User: What is the target?

Reply: It is a DUF4286 domain-containing protein from Flavobacteriaceae, or possibly one domain of it.

User: The binder is a nanobody, numbered sequentially along its chain. Where on the target is the site?

Target: MIIYNITMNIDESIHIEWLEWIKEYVQQILATNLFAKVVLIKVLVDEDMSGITYSVQYYVNSKLDLEVFQNKYYADFQSIALKRFGDKMLIFSTELELIEEFKFIKSQ

Starting binder: EVQLVESGGGQVETGGSLRLSCQASGSFSSILGLAWFRQRPGKEREFVATIQQQSGTTTYGSSVKGRFTISRDNAKSTVYLQMNSLKPEDTAVYYCYAQRRFSRSWGQGTQVTVSS

Predicted complex (target, then binder):
Amino acid sequence: MIIYNITMNIDESIHIEWLEWIKEYVQQILATNLFAKVVLIKVLVDEDMSGITYSVQYYVNSKLDLEVFQNKYYADFQSIALKRFGDKMLIFSTELELIEEFKFIKSQ
Amino acid sequence: EVQLVESGGGQVETGGSLRLSCQASGSFSSILGLAWFRQRPGKEREFVATIQQQSGTTTYGSSVKGRFTISRDNAKSTVYLQMNSLKPEDTAVYYCYAQRRFSRSWGQGTQVTVSS
């Protein structure tokens, strides 16, 4: 399982519009059936300067599916985002490998 | 906690060049990406350039594309902004920005003044 993490810094002036847009975009991306899930996370930081930081985490079943996403959909995402929000939205990415999820296992 | 220190600002004639530096505390490997912003007199802060730490991919604001180049030196934990063909409208305080997964940092800024 690969987690493709996209961290974004969102200018306050576009915050409400961006939130509506990203939620709609994530639904479209989920419809491609490339992803197990997508998680939208607000990063809780002390405010020194304006802007809100979010992480969108795409849980991708395989490296092959990640490559499909990167080649077919991520470039389109960047193009749409640049056109709509310009320089008020910064985008940064990193690839993570999910090694293991733990849960407490209790004998009955 | 990443600390950023800009340097290389100053006064230059129209058509001239300057190179800004931004040194980060700690290792660049923990930073997802770096950026330059600027604030022109009486204007809001605006994006100038970014560089992705893993891929090295760069992007530029439309007003500086073709004239400015962002680069990095991971061994020195430093990001650069090469500014060529400078114009009076490039006069601004230039800020370095670093994004980590769960934190962000701004530098204190360095003044660039382009005289006619």
């Amino acid at each position: 399982m690969i987690i493709y993490n996209i961290t974004m810094n969102i200018d306050e002036s576009i915050h409400i519009e961006w939130l509506e847009w990203i939620k709609e975009y994530v639904q479209q991306i989920l419809a491609t059936n490339l992803f197990a899930k997508v998680v939208l996370i607000k990063v809780l930081v002390d405010e020194d300067m304006s802007g809100i930081t979010y992480s969108v985490q795409y849980y991708v079943n395989s490296k092959l599916d990640l490559e499909v996403f990167q080649n077919k959909y991520y470039a389109d995402f960047q193009s749409i985002a640049l056109k709509r929000f310009g320089d008020k939205m910064l985008i940064f990415s990193t690839e993570l490998e999910l090694i293991e999820e733990f849960k407490f296992i209790k004998s009955q | 906690e990443v600390q950023l220190v800009e340097s290389g600002g100053g006064q230059v004639e129209t058509g001239g060049s300057l190179r800004l530096s931004c040194q980060a505390s700690g290792s660049f490997s923990s930073i997802l990406g770096l950026a330059w912003f600027r604030q022109r007199p009486g204007k809001e802060r605006e994006f100038v350039a970014t560089i992705q730490q893993q891929s090295g991919t760069t992007t530029y604001g439309s007003s500086v594309k073709g004239r400015f180049t962002i680069s990095r030196d991971n061994a020195k934990s430093t990001v650069y902004l090469q500014m060529n063909s400078l114009k009076p409208e490039d006069t601004a305080v230039y800020y370095c920005y670093a994004q980590r997964r769960f934190s962000r940092s701004w530098g204190q800024g360095t003044q660039v003044t382009v005289s006619s």

Reply: The site spans target strands, including Asn5, Thr7, Asn9, Ile41, Thr53, Ser55 and Leu90 through Thr94, and loop residues such as Val45 and Glu47 through Gly51. The starting binder has no reliable placement on it. All structures, gains, losses and ties here are computed rather than measured.

User: Would a design with Tyr97Asp and Arg100Leu, both in CDR3, be preferred over the starting binder?

Reply: No, the start is predicted to bind better and remains the running best. The pair removes an aromatic ring and makes the loop more negative, but neither design docks reliably, so contacts cannot explain the loss.

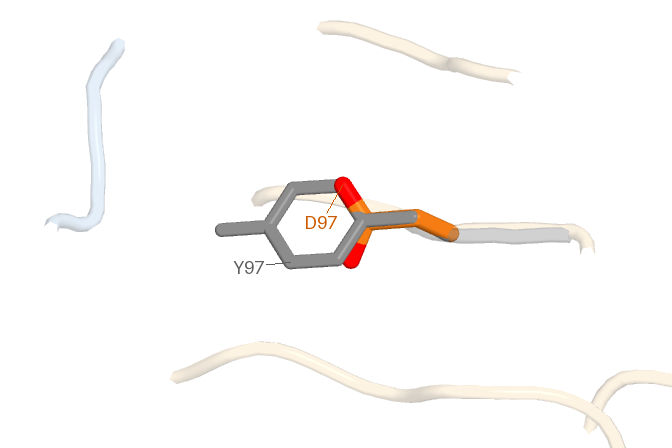
Tyr97Asp, with the old binder overlaid on the new pose and no target residue close enough to draw; close-ups show old side chains in gray, new ones in orange and target residues in blue. Here and below, any dashes link polar atoms that lie close in one sampled model; the discussion ignores those that don't recur across predictions.

User: How do Tyr97Arg and Arg101Tyr affect recognition of the target?

Reply: Predicted recognition suffers. A ring and a positive charge trade places within CDR3, and the pose stays uncertain. Both losing designs remove binder Tyr97, though neither isolates that replacement.

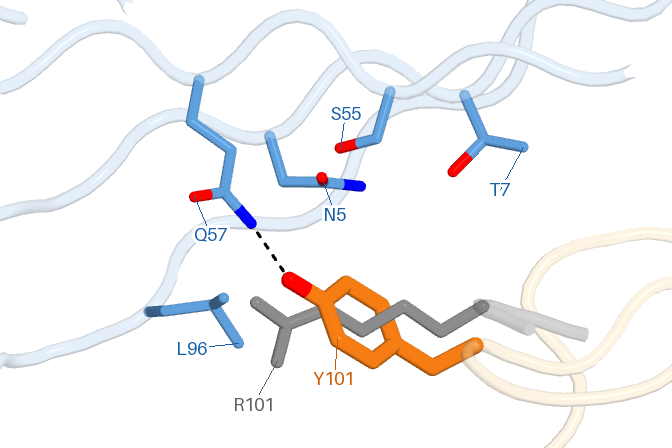
Arg101Tyr with target Asn5, Thr7, Ser55, Gln57 and Leu96.

User: Does Gly33Arg, in CDR1, cost us anything in binding?

Reply: Yes, predicted binding drops. A long, charged side chain replaces a flexible glycine, but without a dependable pose the cause is unclear.

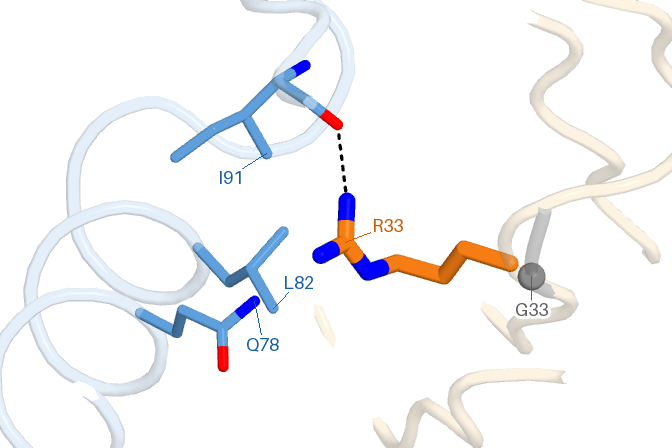
Gly33Arg, with the old binder overlaid on the new pose, and target Gln78, Leu82 and Ile91.

User: Is Gly33Leu, with Phe102Tyr in CDR3, predicted to strengthen or weaken binding?

Reply: It is predicted to weaken it, and the placement is still unresolved. Binder position 33 may prefer to stay small, since both arginine and leucine appear in losing designs, but the hydroxyl added at 102 could also be responsible.

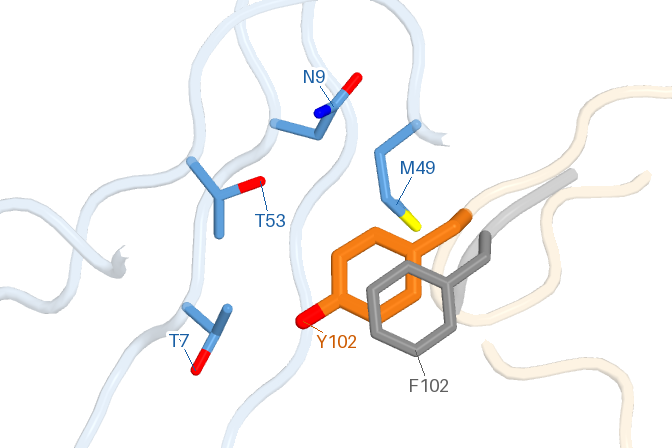
Phe102Tyr, with the old binder overlaid on the new pose, and target Thr7, Asn9, Met49 and Thr53.

User: Categorise Arg100Gly with Ser103Thr: affinity-enhancing, affinity-reducing or affinity-neutral.

Reply: About neutral, as modelled. Dropping a charged side chain and adding a methyl group in CDR3 leaves the pose unsettled, and the start remains the running best.

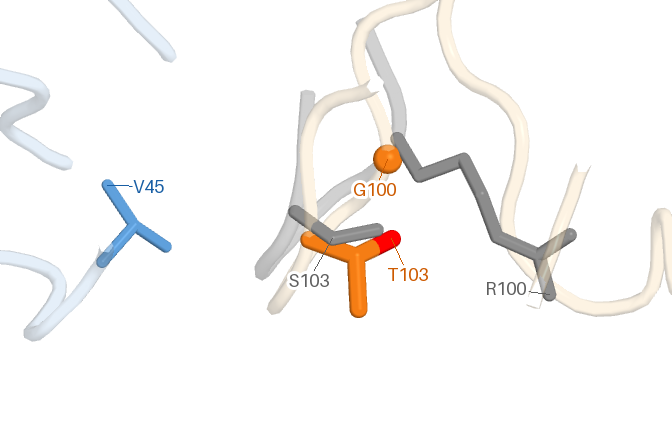
Arg100Gly and Ser103Thr with target Val45.

User: Is Arg101Val better, worse or the same as the running best?

Reply: It is predicted to be far better, and becomes the running best. The binder now takes a defined position, with CDR3 Val101 against target Asn5 and its backbone hydrogen-bonded to target Thr7. Valine is compact, branches close to the backbone and favors an extended conformation, so it may let the loop settle against the target's strand more readily than a long, charged arginine does.

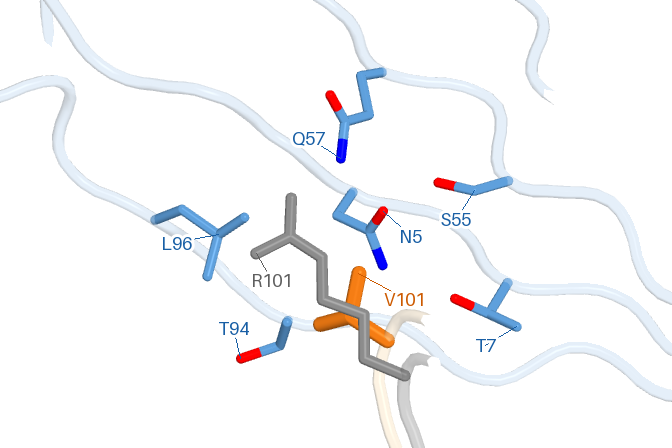
Arg101Val with target Asn5, Thr7, Ser55, Gln57, Thr94 and Leu96.

User: Would Gln99Asn, also in CDR3, be preferred over the running best?

Reply: No, the running best is predicted to bind far better. Binder Gln99 rests against target Thr7 and Phe92, whereas asparagine leaves the whole pose uncertain. It keeps the amide but is one methylene shorter, which suggests that reach matters here.

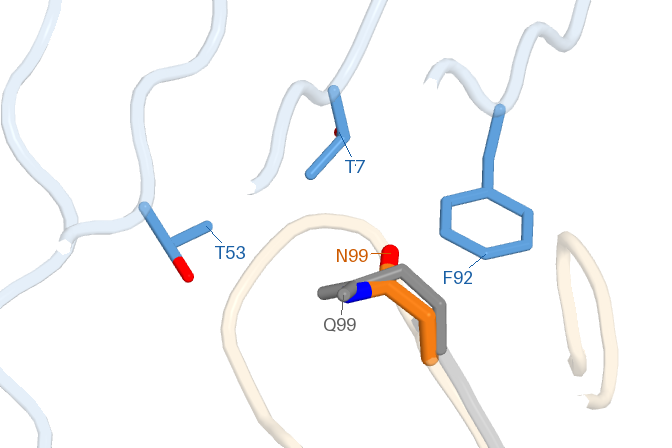
Gln99Asn with target Thr7, Thr53 and Phe92.

User: What do Leu32Pro and Phe102Gly do to recognition?

Reply: Recognition suffers badly in the prediction. In CDR1, Leu32 covers target Phe92 and Thr94, while in CDR3, Phe102 lies against target Ile41 and Ser55. With both replaced, the binder no longer docks reliably. Proline restricts the backbone and glycine removes the ring, so either or both could undermine the fit.

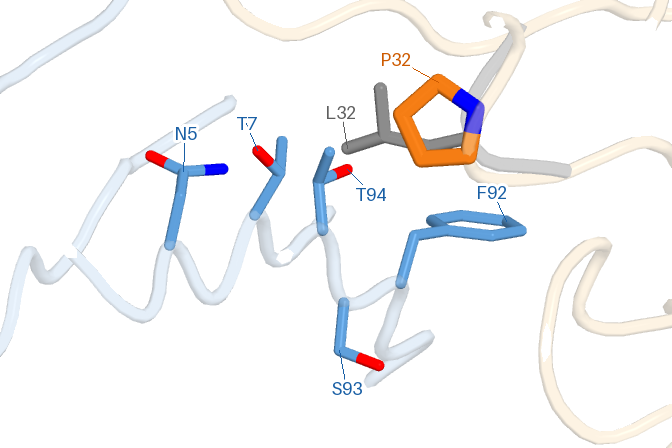
Leu32Pro with target Asn5, Thr7, Phe92, Ser93 and Thr94.

User: Is there a binding cost to Thr50Trp, in CDR2?

Reply: Yes, a large predicted one. Binder Thr50 fits against target Leu90 and Phe92, and with tryptophan the defined pose disappears. Although those neighbors are hydrophobic, the double ring is probably too bulky for the space.

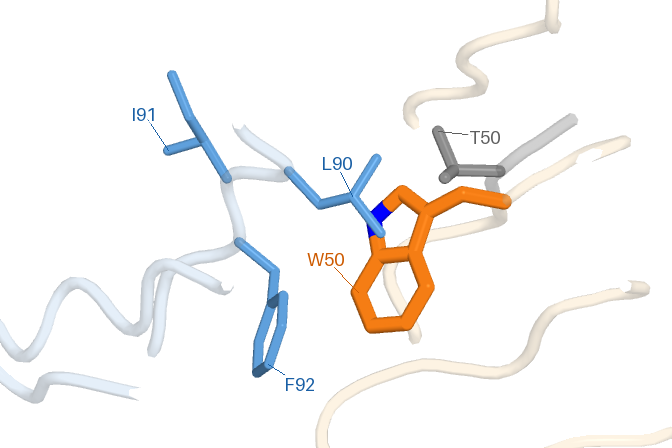
Thr50Trp with target Leu90, Ile91 and Phe92.

User: Should Thr50Ile strengthen or weaken binding?

Reply: It is predicted to weaken it, though less severely than tryptophan. Isoleucine still touches target Leu90 and Phe92, so the contacts do not explain the decline. Together, the two designs suggest that threonine's small size, or perhaps its hydroxyl, matters more than added hydrophobicity.

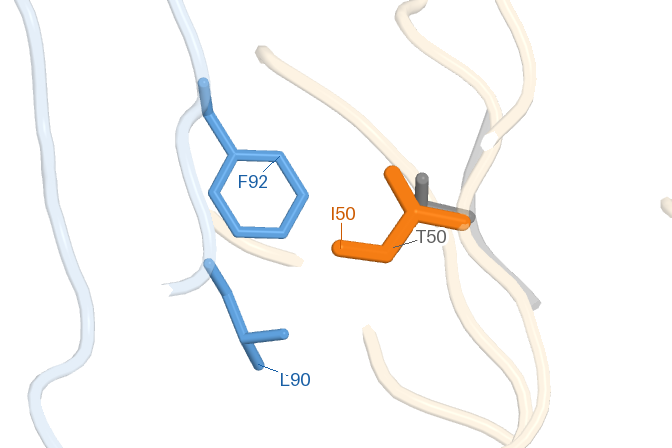
Thr50Ile with target Leu90 and Phe92.

User: Which affinity category does Gln54Arg, in CDR2, fall into?

Reply: It is affinity-enhancing in the prediction, and is carried forward with Val101. Binder Gln54 only grazes target Ser93, Thr94 and Glu95, and arginine grazes just the last two. New contacts appear elsewhere: binder Leu32 meets target Ser93, and the framework's Arg45 and Trp106 meet target Ser50 and Met49, respectively. A positive charge near Glu95 may help, but no salt bridge is modelled, so the benefit could come from a small shift in how the binder sits.

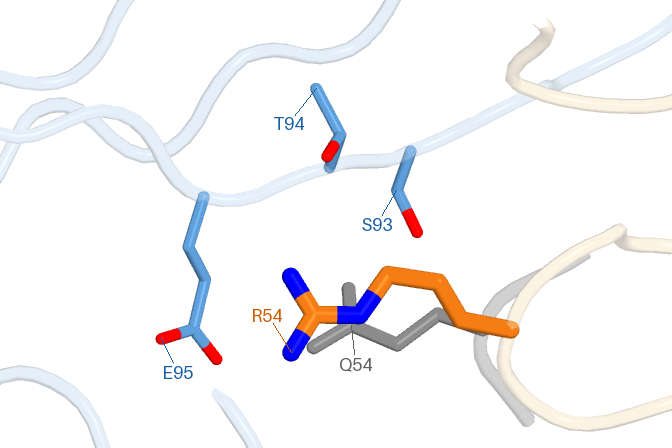
Gln54Arg with target Ser93, Thr94 and Glu95.

User: Is Arg104Leu, in CDR3, better, worse or the same for binding?

Reply: Far worse, by prediction. Binder Arg104 lies against target Val45, forms a salt bridge with Glu47, and hydrogen-bonds to Thr53 and the backbone of Ser50 and Gly51. Leucine touches Val45 and Ser50 but can make none of those polar interactions. Binder Arg45 also loses target Ser50, and binder Gln52 loses its hydrogen bond to the backbone of target Ser93. Arginine's charged tip appears to anchor this loop and steady the wider interface.

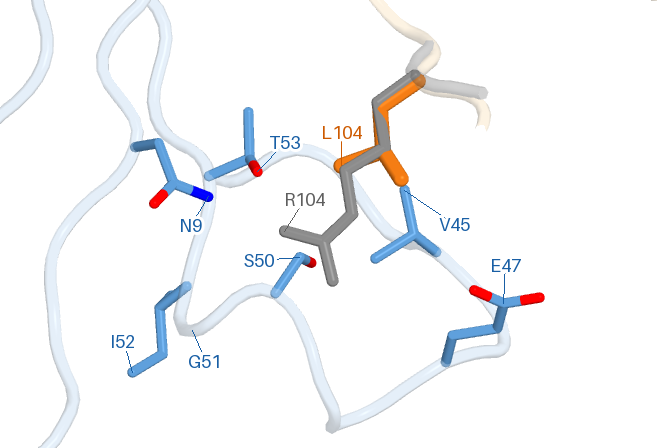
Arg104Leu with target Asn9, Val45, Glu47, Ser50, Gly51, Ile52 and Thr53.

User: Now that the binder has Arg54, would Gln99Asn be preferred over the running best?

Reply: No, the running best is again predicted to bind far better. Glutamine's contacts with target Thr7 and Phe92 give way to an uncertain pose, reinforcing the idea that the shorter side chain cannot fill this position.

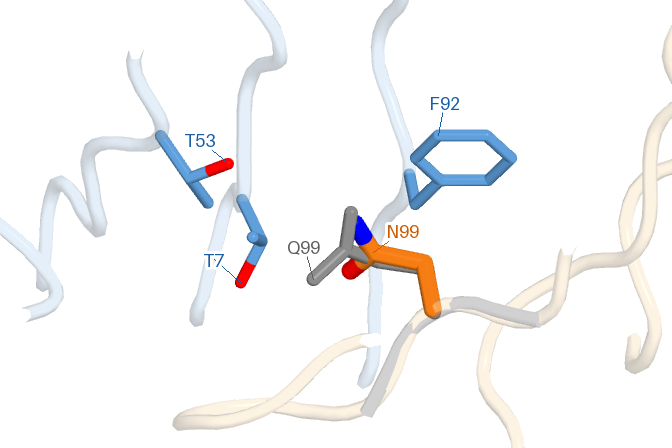
Gln99Asn with target Thr7, Thr53 and Phe92.

User: How does Tyr97Phe affect recognition?

Reply: Predicted recognition looks essentially the same, so the running best keeps tyrosine. Binder Tyr97 hydrogen-bonds to target Asn9 and leans on Phe92. Phenylalanine gives up the hydrogen bond but touches both residues, suggesting that the ring does most of the work.

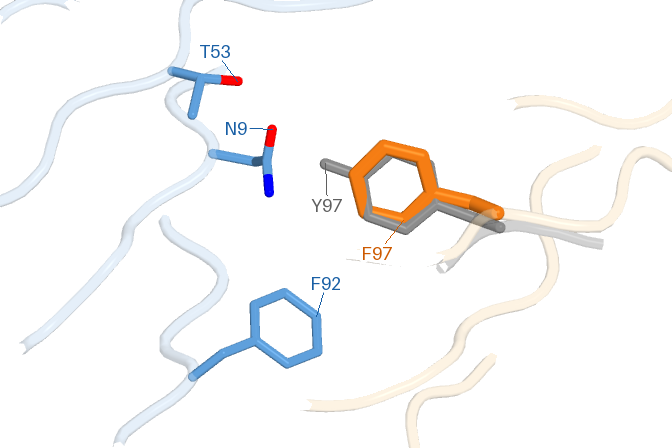
Tyr97Phe with target Asn9, Thr53 and Phe92.

User: Do Gln53Arg, in CDR2, and Arg100Leu cost us any binding?

Reply: No, predicted binding improves, and both join the running best. Binder position 53 makes no lasting target contact with either side chain, and position 100 only brushes target Thr7 before and after. Binder Tyr97 does gain close contact with target Asn9. The effect may be indirect, and neither replacement can take the credit alone. Arg100Leu also appeared in a losing design with Tyr97Asp, so that loss is no verdict on leucine itself.

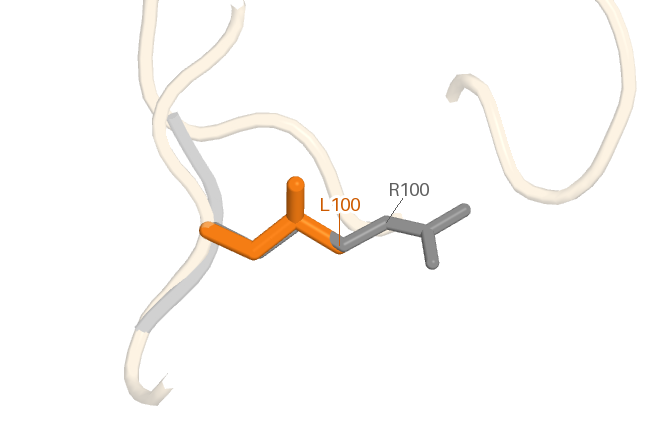
Arg100Leu, with no target residue close enough to draw.

User: Are Leu34Phe, in CDR1, and Arg54Gln expected to strengthen or weaken binding?

Reply: They are expected to weaken it. Either side chain at binder position 34 only skims target Phe92, and neither residue at 54 holds a contact in this background. However, binder Arg45 loses target Met49 and Ser50, and binder Tyr97 loses its close fit against target Asn9. Undoing the earlier gain at 54 may contribute, as may the larger side chain at 34.

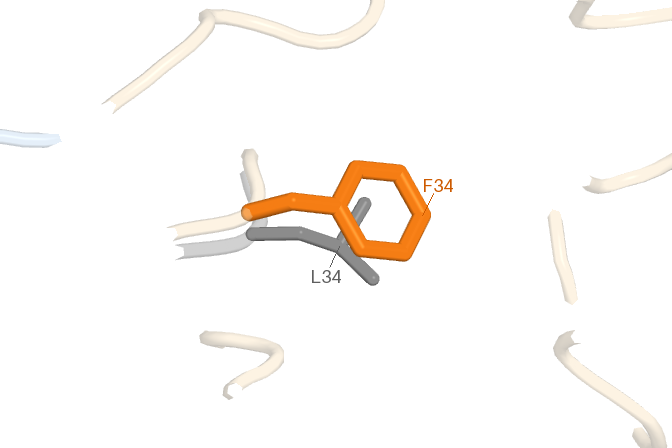
Leu34Phe, with no target residue close enough to draw.

User: How would you categorise Arg54Tyr with Phe102Tyr?

Reply: Strongly affinity-reducing in the prediction, so neither is kept. Binder position 54 stays out of regular contact. At 102, phenylalanine lies against target Ile41 and Ser55, whereas tyrosine instead touches and hydrogen-bonds to Gln57. Binder Leu32 also loses target Ser93. The new hydrogen bond may be a poor trade for the ring's original seat, though removing Arg54 could share the blame.

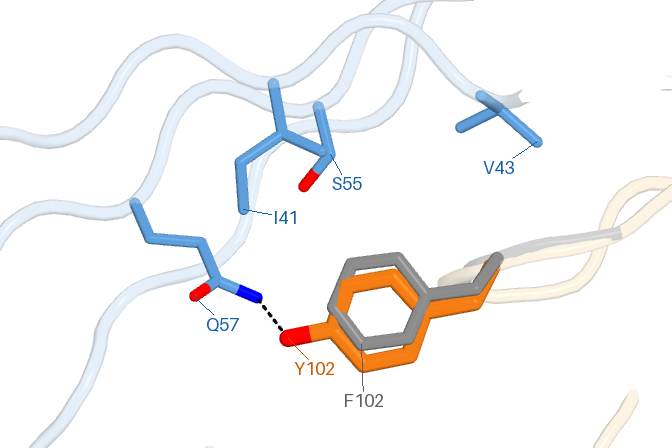
Phe102Tyr with target Ile41, Val43, Ser55 and Gln57.

User: Which design is best overall?

Reply: The one carrying Gln53Arg, Gln54Arg, Arg100Leu and Arg101Val. It is predicted to bind far better than the start, with a confidently modelled interface.

Its sequence is: EVQLVESGGGQVETGGSLRLSCQASGSFSSILGLAWFRQRPGKEREFVATIQRRSGTTTYGSSVKGRFTISRDNAKSTVYLQMNSLKPEDTAVYYCYAQLVFSRSWGQGTQVTVSS

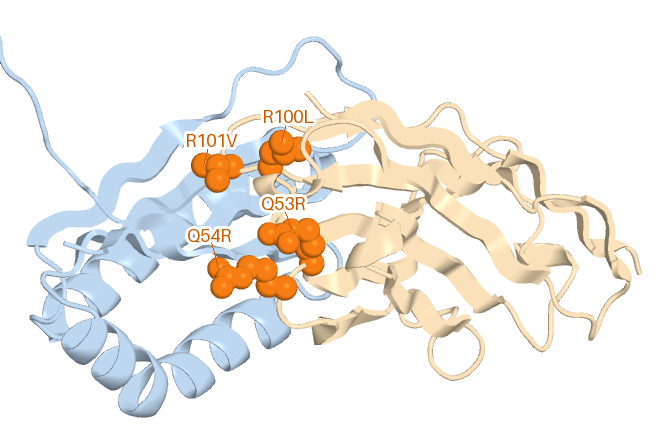
The whole final complex, with the target in pale blue, the binder in pale orange and side chains that differ from the start as orange spheres.

User: What does this target want from a binder?

Reply: The predictions favor close coverage of target Leu90 and Phe92. Binder Leu32, Thr50, Gln52, Tyr97 and Gln99 gather around Phe92, with Gln52 also hydrogen-bonding to the backbone of target Ile91 and Ser93. Framework Phe37 and Phe47 join Thr50 against target Leu90. Fit seems to matter here: a small threonine at 50, glutamine's full length at 99 and an aromatic ring at 97, whose hydroxyl looks optional.

Along the target's strands, the predictions favor a compact valine at binder position 101, beside Asn5 and Thr7, and probably phenylalanine at 102, against Ile41 and Ser55. At the target's Glu47 loop, they favor the charge and hydrogen bonds of binder Arg104, supported by framework Arg45 and Trp106. Binder Arg54, and Arg53 and Leu100 as a pair, help for less clear reasons.

They disfavor extra bulk at binder position 50, a shorter side chain at 99, a return to arginine at 101, leucine in place of the arginine at 104, and replacing Leu32 and Phe102 together with proline and glycine.